# Side-chain swaps in a nanobody designed against a Nocardia DUF2218 domain-containing protein

Target, the DUF2218 domain-containing protein from Nocardia: MPTLEARIPTDRPARYLRQFRTHAEAMASPRGRRLRAHAGNQHSPNTVQLRVEGTDDRTVAHFDPWGTCTLTATTNTLVIRLDAPDTTALDRLRDLITADLARFARGALTIEWNPIQFRTG

Starting nanobody (numbered sequentially, not by an antibody scheme): QVQLQESGGGLVQAGGSLRLSCAASGTISSFIVLGWYRQAPGKEREFVATIFGPDFLFYADSVKGRFTISRDNAKNTVYLQMNSLKPEDTAVYYCAVKESFFSGDYYWGQGTQVTVSS

This is the structural model for those sequences.
Amino acid sequence: MPTLEARIPTDRPARYLRQFRTHAEAMASPRGRRLRAHAGNQHSPNTVQLRVEGTDDRTVAHFDPWGTCTLTATTNTLVIRLDAPDTTALDRLRDLITADLARFARGALTIEWNPIQFRTG
Amino acid sequence: QVQLQESGGGLVQAGGSLRLSCAASGTISSFIVLGWYRQAPGKEREFVATIFGPDFLFYADSVKGRFTISRDNAKNTVYLQMNSLKPEDTAVYYCAVKESFFSGDYYWGQGTQVTVSS
């Protein structure tokens, strides 16, 4: 499963995680049928089902069918992990989250996404 | 620093349609989140529909298949097309914009009343 991680230094990681979770929970739907009947834009995969779970320090947002965004607040870092079923879906989710972080940073930050590596040995 | 004004509300019979508009006094293309919320009497404000980023569309389960959110950046306007209206859709509808999921507050409009009679 394609995976990316960004580590964002901040003195307010829990606050940003809480703000993200609050807004995602307001938009989240219970499990149900996904409907594409109103795909007025010609790119029908743009309709997303959002499901949210987690704790005070960790939020998992499911952007079905594109993938999962996991936020973890440490002492001085907001960690964002993206998981997707393929690289096309990963790139779309990455671009969305990158655009949101750029608005948060007013364009002053360069976001570095790194693949998650397995250690052998 | 953005002001939002909703229009297009009114009284409509069940099964009918309305189109809400939200005119912005500033550029909406600089906001990541553009959305519609509603509040019925005695209830908390609830999510209806959102455009996240350039083209990611989210809908509450209660409105999927009936409502369509869209925008026109040239006119600084967000739209909500509401079809197959039900009495349960009766509420004040608010336009809202937000710069990021991670920080800041929504900028809210003043709301427009939608009343669906049976």
């Amino acid at each position: 499963m394609p995976t990316l991680e960004a580590r964002i230094p901040t003195d307010r990681p829990a606050r940003y995680l809480r703000q993200f979770r609050t807004h995602a929970e307001a938009m989240a739907s219970p499990r149900g049928r996904r409907l594409r009947a109103h795909a007025g834009n010609q790119h029908s995969p743009n309709t997303v089902q959002l499901r949210v779970e987690g704790t005070d320090d960790r939020t998992v947002a499911h952007f079905d069918p594109w993938g999962t965004c996991t936020l973890t607040a440490t002492t001085n870092t907001l960690v964002i992990r993206l998981d997707a079923p393929d690289t096309t879906a990963l790139d779309r989710l990455r671009d969305l989250i990158t655009a949101d972080l750029a608005r948060f940073a007013r364009g002053a930050l360069t976001i570095e996404w790194n693949p998650i590596q397995f250690r052998t040995g | 620093q953005v002001q939002l004004q909703e229009s297009g509300g009114g009284l409509v019979q069940a099964g009918g349609s309305l189109r809400l508009s939200c005119a912005a006094s500033g550029t909406i293309s600089s906001f990541i989140v553009l959305g519609w919320y509603r509040q019925a009497p005695g209830k908390e404000r609830e999510f209806v529909a959102t455009i996240f980023g350039p083209d990611f569309l989210f809908y509450a389960d209660s409105v999927k298949g009936r409502f369509t959110i869209s925008r026109d950046n040239a006119k600084n306007t967000v739209y909500l097309q509401m079809n197959s209206l039900k009495p349960e859709d009766t509420a004040v509808y608010y336009c809202a914009v937000k710069e990021s999921f991670f920080s800041g507050d929504y900028y809210w409009g003043q709301g427009t009343q939608v009343t669906v009679s049976s």

All structures and outcomes here were computed predictions, not laboratory measurements.

## CDR2 and the surface around target F63

The first candidate carried F56H in CDR2, where the phenylalanine had rested against target W66, R92 and L96. Predicted affinity turned out lower, and the binder had no reliable placement. A polar imidazole may have been a poor partner for the greasy tryptophan and leucine side chains.

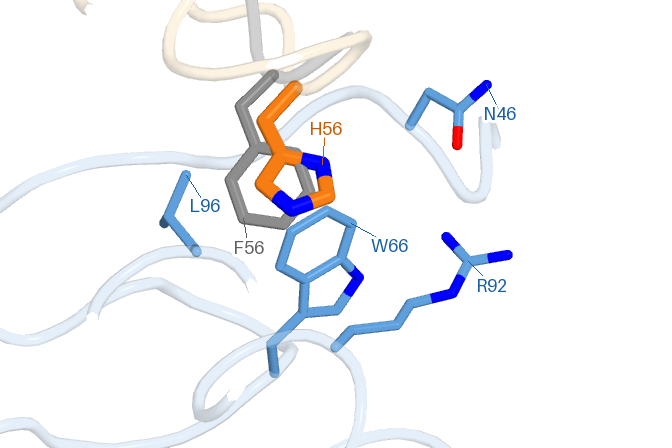
F56H near target N46, W66, R92 and L96, with the old side chain gray, the new one orange and target residues blue. Here and below, any dashes link polar atoms that lie close in one sampled model; some don't hold up in repeat predictions, and the text doesn't count them.

The next candidate combined F56R+F58S. F56 had the contacts just described, and F58 had lain against target M27, V48 and F63. With this pair adopted, the binder was predicted to bind far more loosely, and its position became uncertain. Putting charged and polar groups on a hydrophobic surface probably cost packing, although the swaps could not be judged separately.

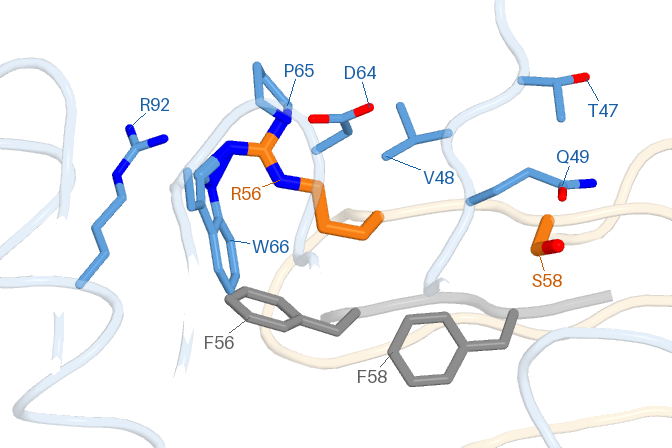
F56R+F58S with nearby target residues including V48, W66 and R92.

Y59D replaced a CDR2 tyrosine that only grazed target T47. Under this variant, the modelled interaction was disfavoured, and no dependable pose emerged. So faint an original contact did not explain the loss.

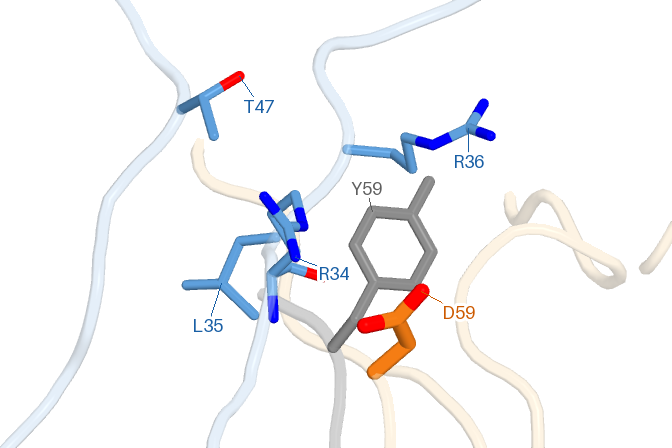
Y59D beside target R34, L35, R36 and T47.

F52K changed a CDR2 ring seated against target F63, L96 and D100. The variant's predicted grip was looser than before, with no well-defined binding geometry. Lysine could in principle pair with the aspartate, but that apparently did not make up for removing a ring from beside F63 and L96.

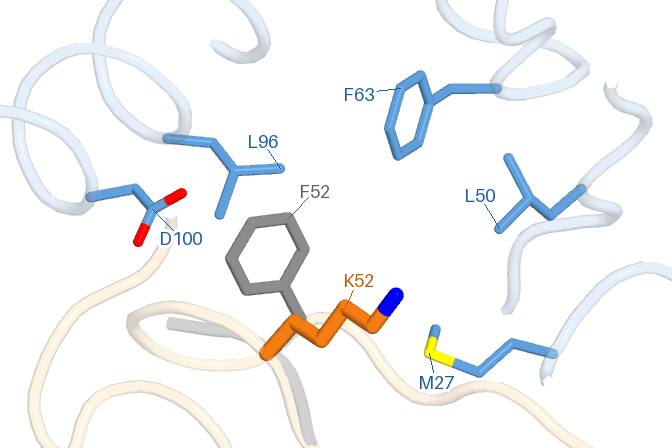
F52K, laid onto the earlier design's pose, with target M27, L50, F63, L96 and D100.

## CDR3 and the CDR2 turn

G104P altered a CDR3 glycine that had minimal contact with target Q19. Introducing it greatly increased the computed affinity, and this candidate became the parent sequence. The proline settled against Q19 and binder L57 gained contact with target N46, while binder S103 drew away from target F104. Proline restricts the backbone, so it may have held CDR3 in a suitable shape as well as adding surface.

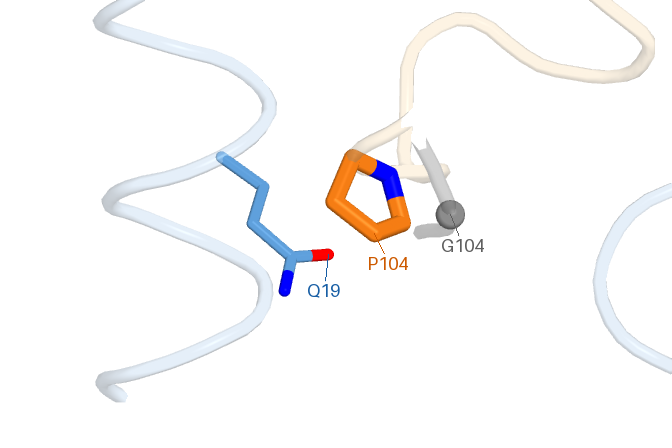
G104P next to target Q19.

P54V changed a CDR2 residue with no persistent target contact. Given this swap, the binder was expected to bind about the same, and the parent sequence was kept. Valine made no lasting contact either, which suggested that this position contributed little directly.

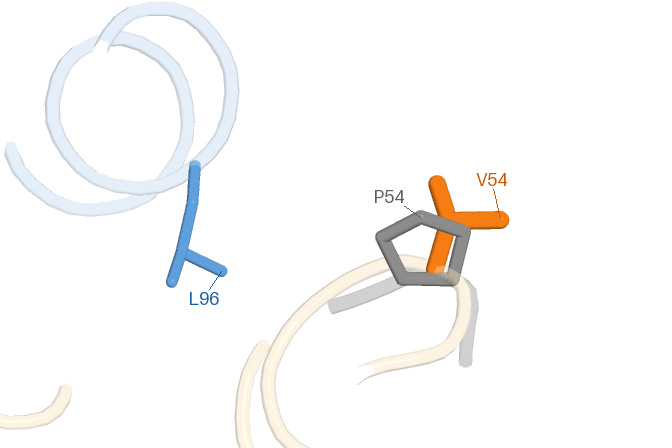
P54V with target L96.

F101Y added a hydroxyl to a CDR3 ring nestled among target F20, H23, A24 and M27; the residue's backbone also hydrogen-bonded to target D100. Predicted affinity following the swap was lower. Tyrosine preserved these interactions, but binder F52 lost its contact with target D100. The largely nonpolar site may have accommodated the hydroxyl poorly.

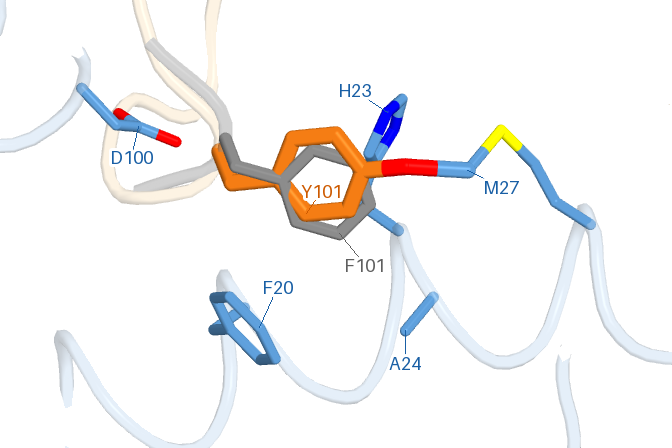
F101Y among target F20, H23, A24, M27 and D100.

F101H put a smaller, more polar ring in place of the same phenylalanine. With it, the binder was modelled as binding much more loosely and could not be placed with confidence. Together with the tyrosine result, this implied a preference for a wholly nonpolar ring.

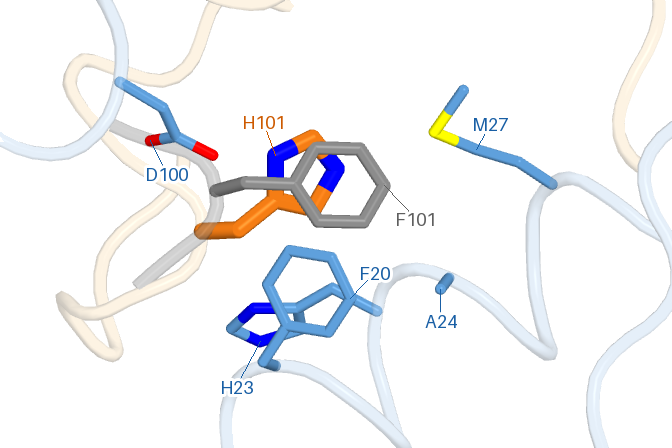
F101H among target F20, H23, A24, M27 and D100.

## CDR1 beside target R103

F31G removed a CDR1 ring that only brushed target R103. The predicted interaction was strongly disfavoured. The glycine backbone formed a hydrogen bond to R103 and binder V33 met target H23, but binder S29 and S30 lost their backbone bonds to R103, and binder I32 left target A99. The ring may have supported the loop's shape despite contributing little interface itself.

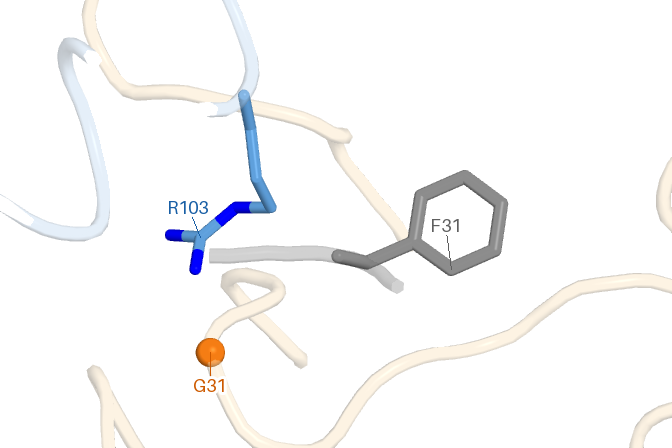
F31G near target R103, with the old binder laid onto the new pose.

S29Y enlarged a CDR1 residue whose backbone hydrogen-bonded to target R103. The variant's computed grip was about as tight as before, and the swap was not retained. The bond persisted with tyrosine, presumably because it did not depend on the side chain.

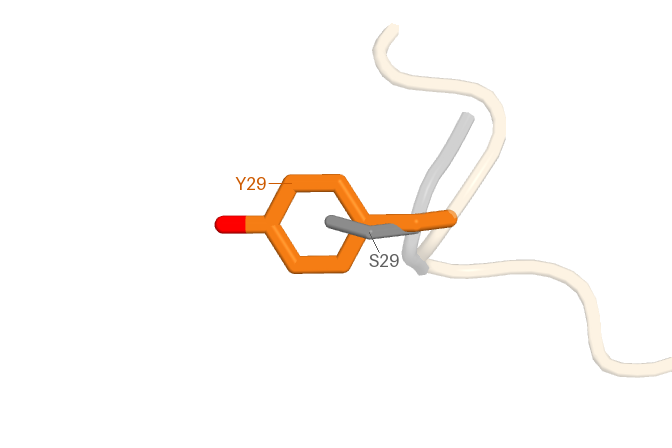
S29Y, with no target residue close enough to be drawn.

## CDR2 and CDR3 along the target helices

F56A trimmed a ring that, in the parent sequence, touched target V48, W66, R92, L93 and L96. Introducing it left the predicted affinity essentially unchanged, and the parent sequence stayed in place. Alanine still reached W66 and L96. The large ring thus seemed dispensable, and the earlier histidine result more likely reflected polarity than reduced size.

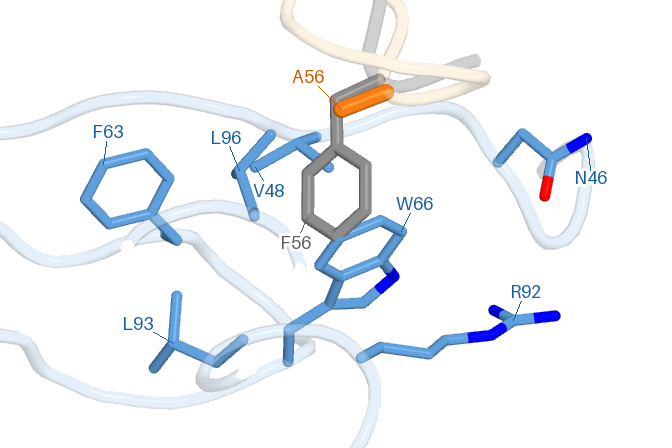
F56A with target residues including V48, W66, R92, L93 and L96.

K98D reversed the charge of a CDR3 residue lying against target H23. Given this swap, the binder was expected to bind far worse, and no trustworthy pose was found. Aspartate probably lacked the reach to lie along the histidine, although the effects of length and charge could not be separated.

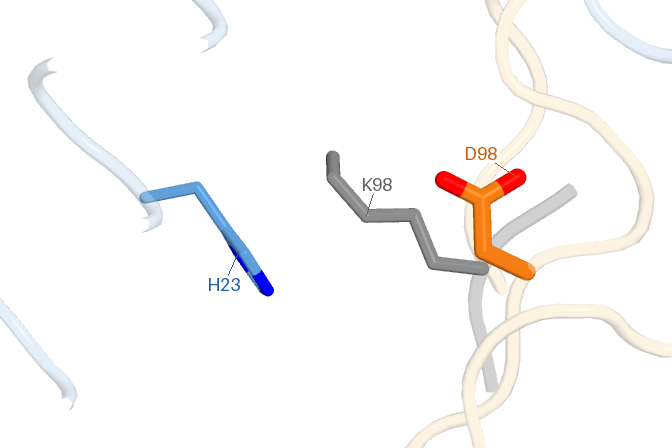
K98D, laid onto the earlier design's pose, near target H23.

Y59L+S103G changed both loops. Y59 now rested on target T47, while S103 skimmed target Q19 and F104. Predicted affinity turned out much lower. Leucine hardly reached T47, glycine kept the same marginal contacts as serine, and binder S29 lost its backbone bond to target R103. Reduced packing or a more mobile CDR3 could have been responsible, but neither swap was tested alone.

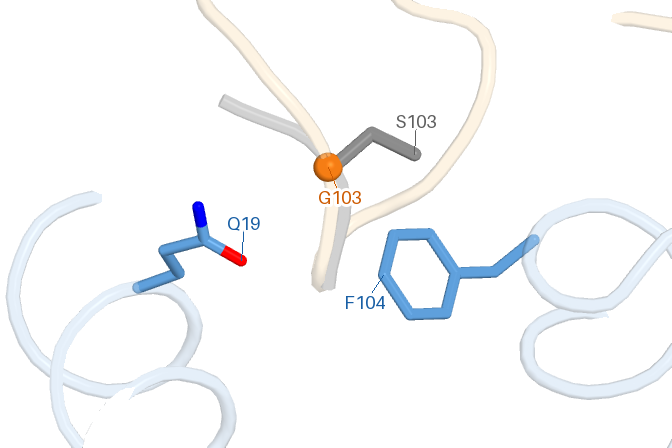
The S103G swap of this pair, near target Q19 and F104.

F52L placed an aliphatic side chain where the ring met target F63, L96 and D100. Once it was introduced, the binder was predicted to hold the target more loosely. Leucine retained only L96, although binder S100 gained a hydrogen bond to the backbone of target D100. As lysine had also suggested, the site seemed to need an aromatic ring to span it.

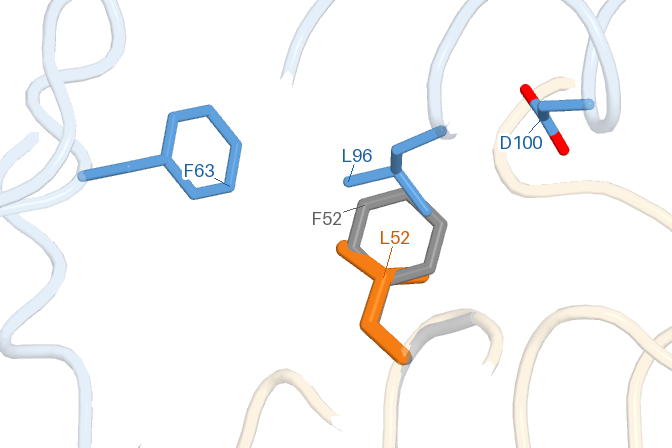
F52L against target F63, L96 and D100.

F56G removed the side chain that contacted target V48, W66, R92, L93 and L96. Under this variant, the computed interaction was heavily disfavoured, and the binder's placement was unresolved. Since alanine had been tolerated, glycine may have lost a minimal nonpolar contact or made CDR2 too flexible.

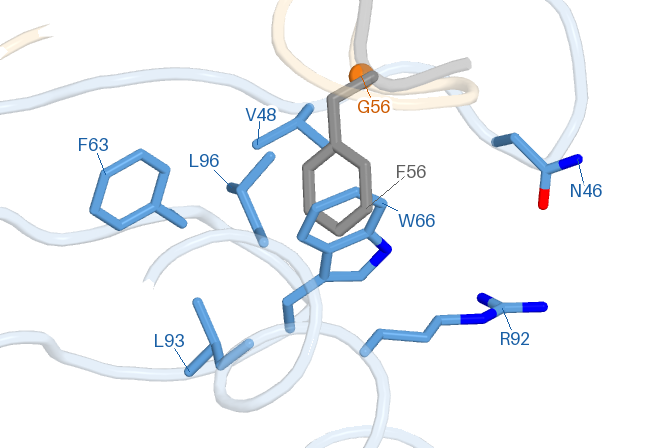
F56G with target residues including V48, W66, R92, L93 and L96.

F52Y added a hydroxyl to the ring bordering target F63, L96 and D100. The variant's predicted grip was tighter than before, and it became the parent sequence. Tyrosine kept those contacts and hydrogen-bonded to D100, while binder F101 gained a main-chain hydrogen bond with target F20. Unlike lysine or leucine, it appeared to satisfy both the hydrophobic and the polar sides of this site.

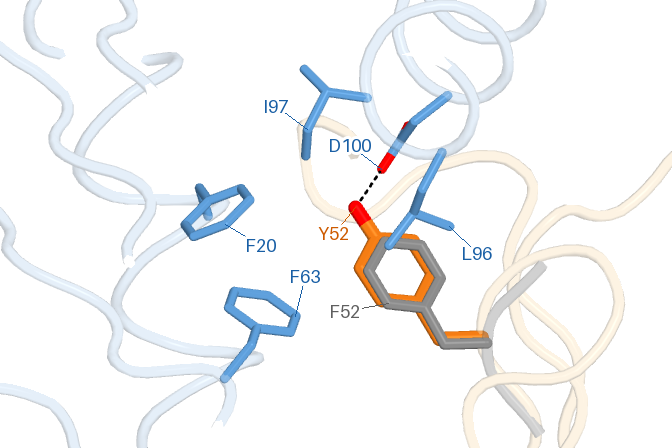
F52Y with target F20, F63, L96, I97 and D100.

## CDR1 and the CDR2 contact with target M27

In I32G+F58I, the CDR1 isoleucine had touched target A99 and D100, and the CDR2 phenylalanine had covered target M27, V48, L50 and F63. Introducing the pair increased the predicted affinity, and both swaps were carried forward. G32 only grazed target R103, and I58 kept M27 and L50. Binder F56 now reached target F63, binder K64 met target H43, and binder S100 bonded to the backbone of target D100. Binder F102 and Y106 lost contact with target L78 and H23, respectively. Smaller side chains may have let the interface reseat, but neither swap could be credited alone.

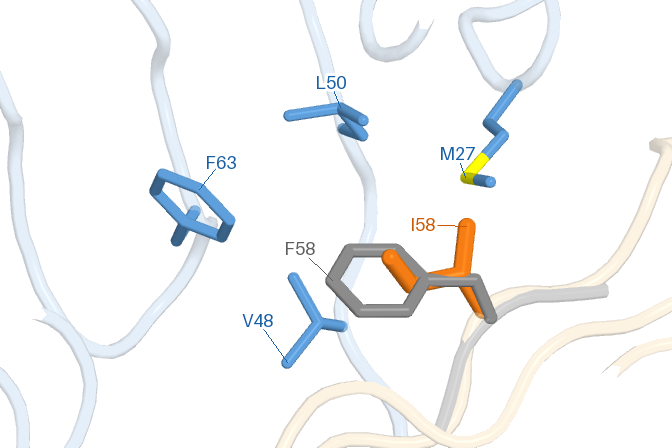
The F58I swap of this pair, with target M27, V48, L50 and F63.

## The complete interface

The best design overall carried I32G+F52Y+F58I+G104P. It was predicted to bind far better than the starting nanobody, with a confidently modelled interface.

Final sequence: QVQLQESGGGLVQAGGSLRLSCAASGTISSFGVLGWYRQAPGKEREFVATIYGPDFLIYADSVKGRFTISRDNAKNTVYLQMNSLKPEDTAVYYCAVKESFFSPDYYWGQGTQVTVSS

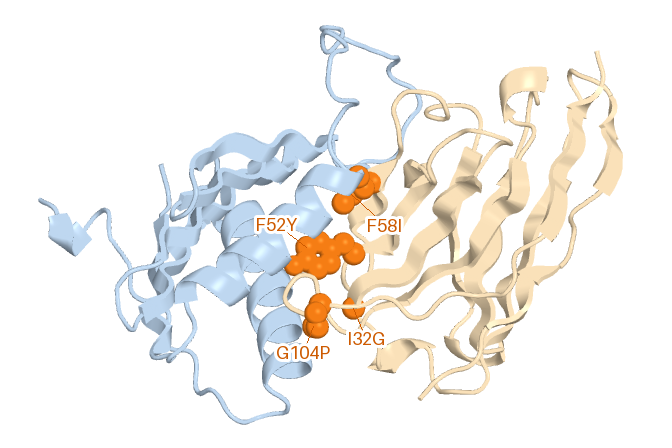
The final complex, with the target pale blue, the binder pale orange and the side chains that differ from the start shown as orange spheres.

The predictions favoured a hydrophobic interface carried by CDR2 and CDR3, with polar groups where they had partners. In CDR3, position 101 preferred phenylalanine against target F20, H23, A24 and M27. Its neighbour F102, never varied, lay among target Y16, F20, L71, L101 and F104. Lysine was favoured over aspartate at 98, beside target H23, and proline over glycine at 104, beside target Q19.

In CDR2, position 52 favoured tyrosine, which covered target F63 and L96 while bonding to target D100. Position 56 accepted a large or small nonpolar side chain facing target W66 and L96. Both better-faring residues at 58 were hydrophobic, and tyrosine remained the choice at 59. The L57 backbone bonded with target N46 and V48, and binder D55 and E99 formed salt bridges with target R92 and R106, respectively, although these residues went untested.

The predictions argued against polar rings at 101, histidine or glycine at 56, non-aromatic residues at 52, aspartate at 59 or 98, and glycine at 31. Positions 29 and 54 tolerated the swaps tried, but other residues with little target contact were not necessarily free to change.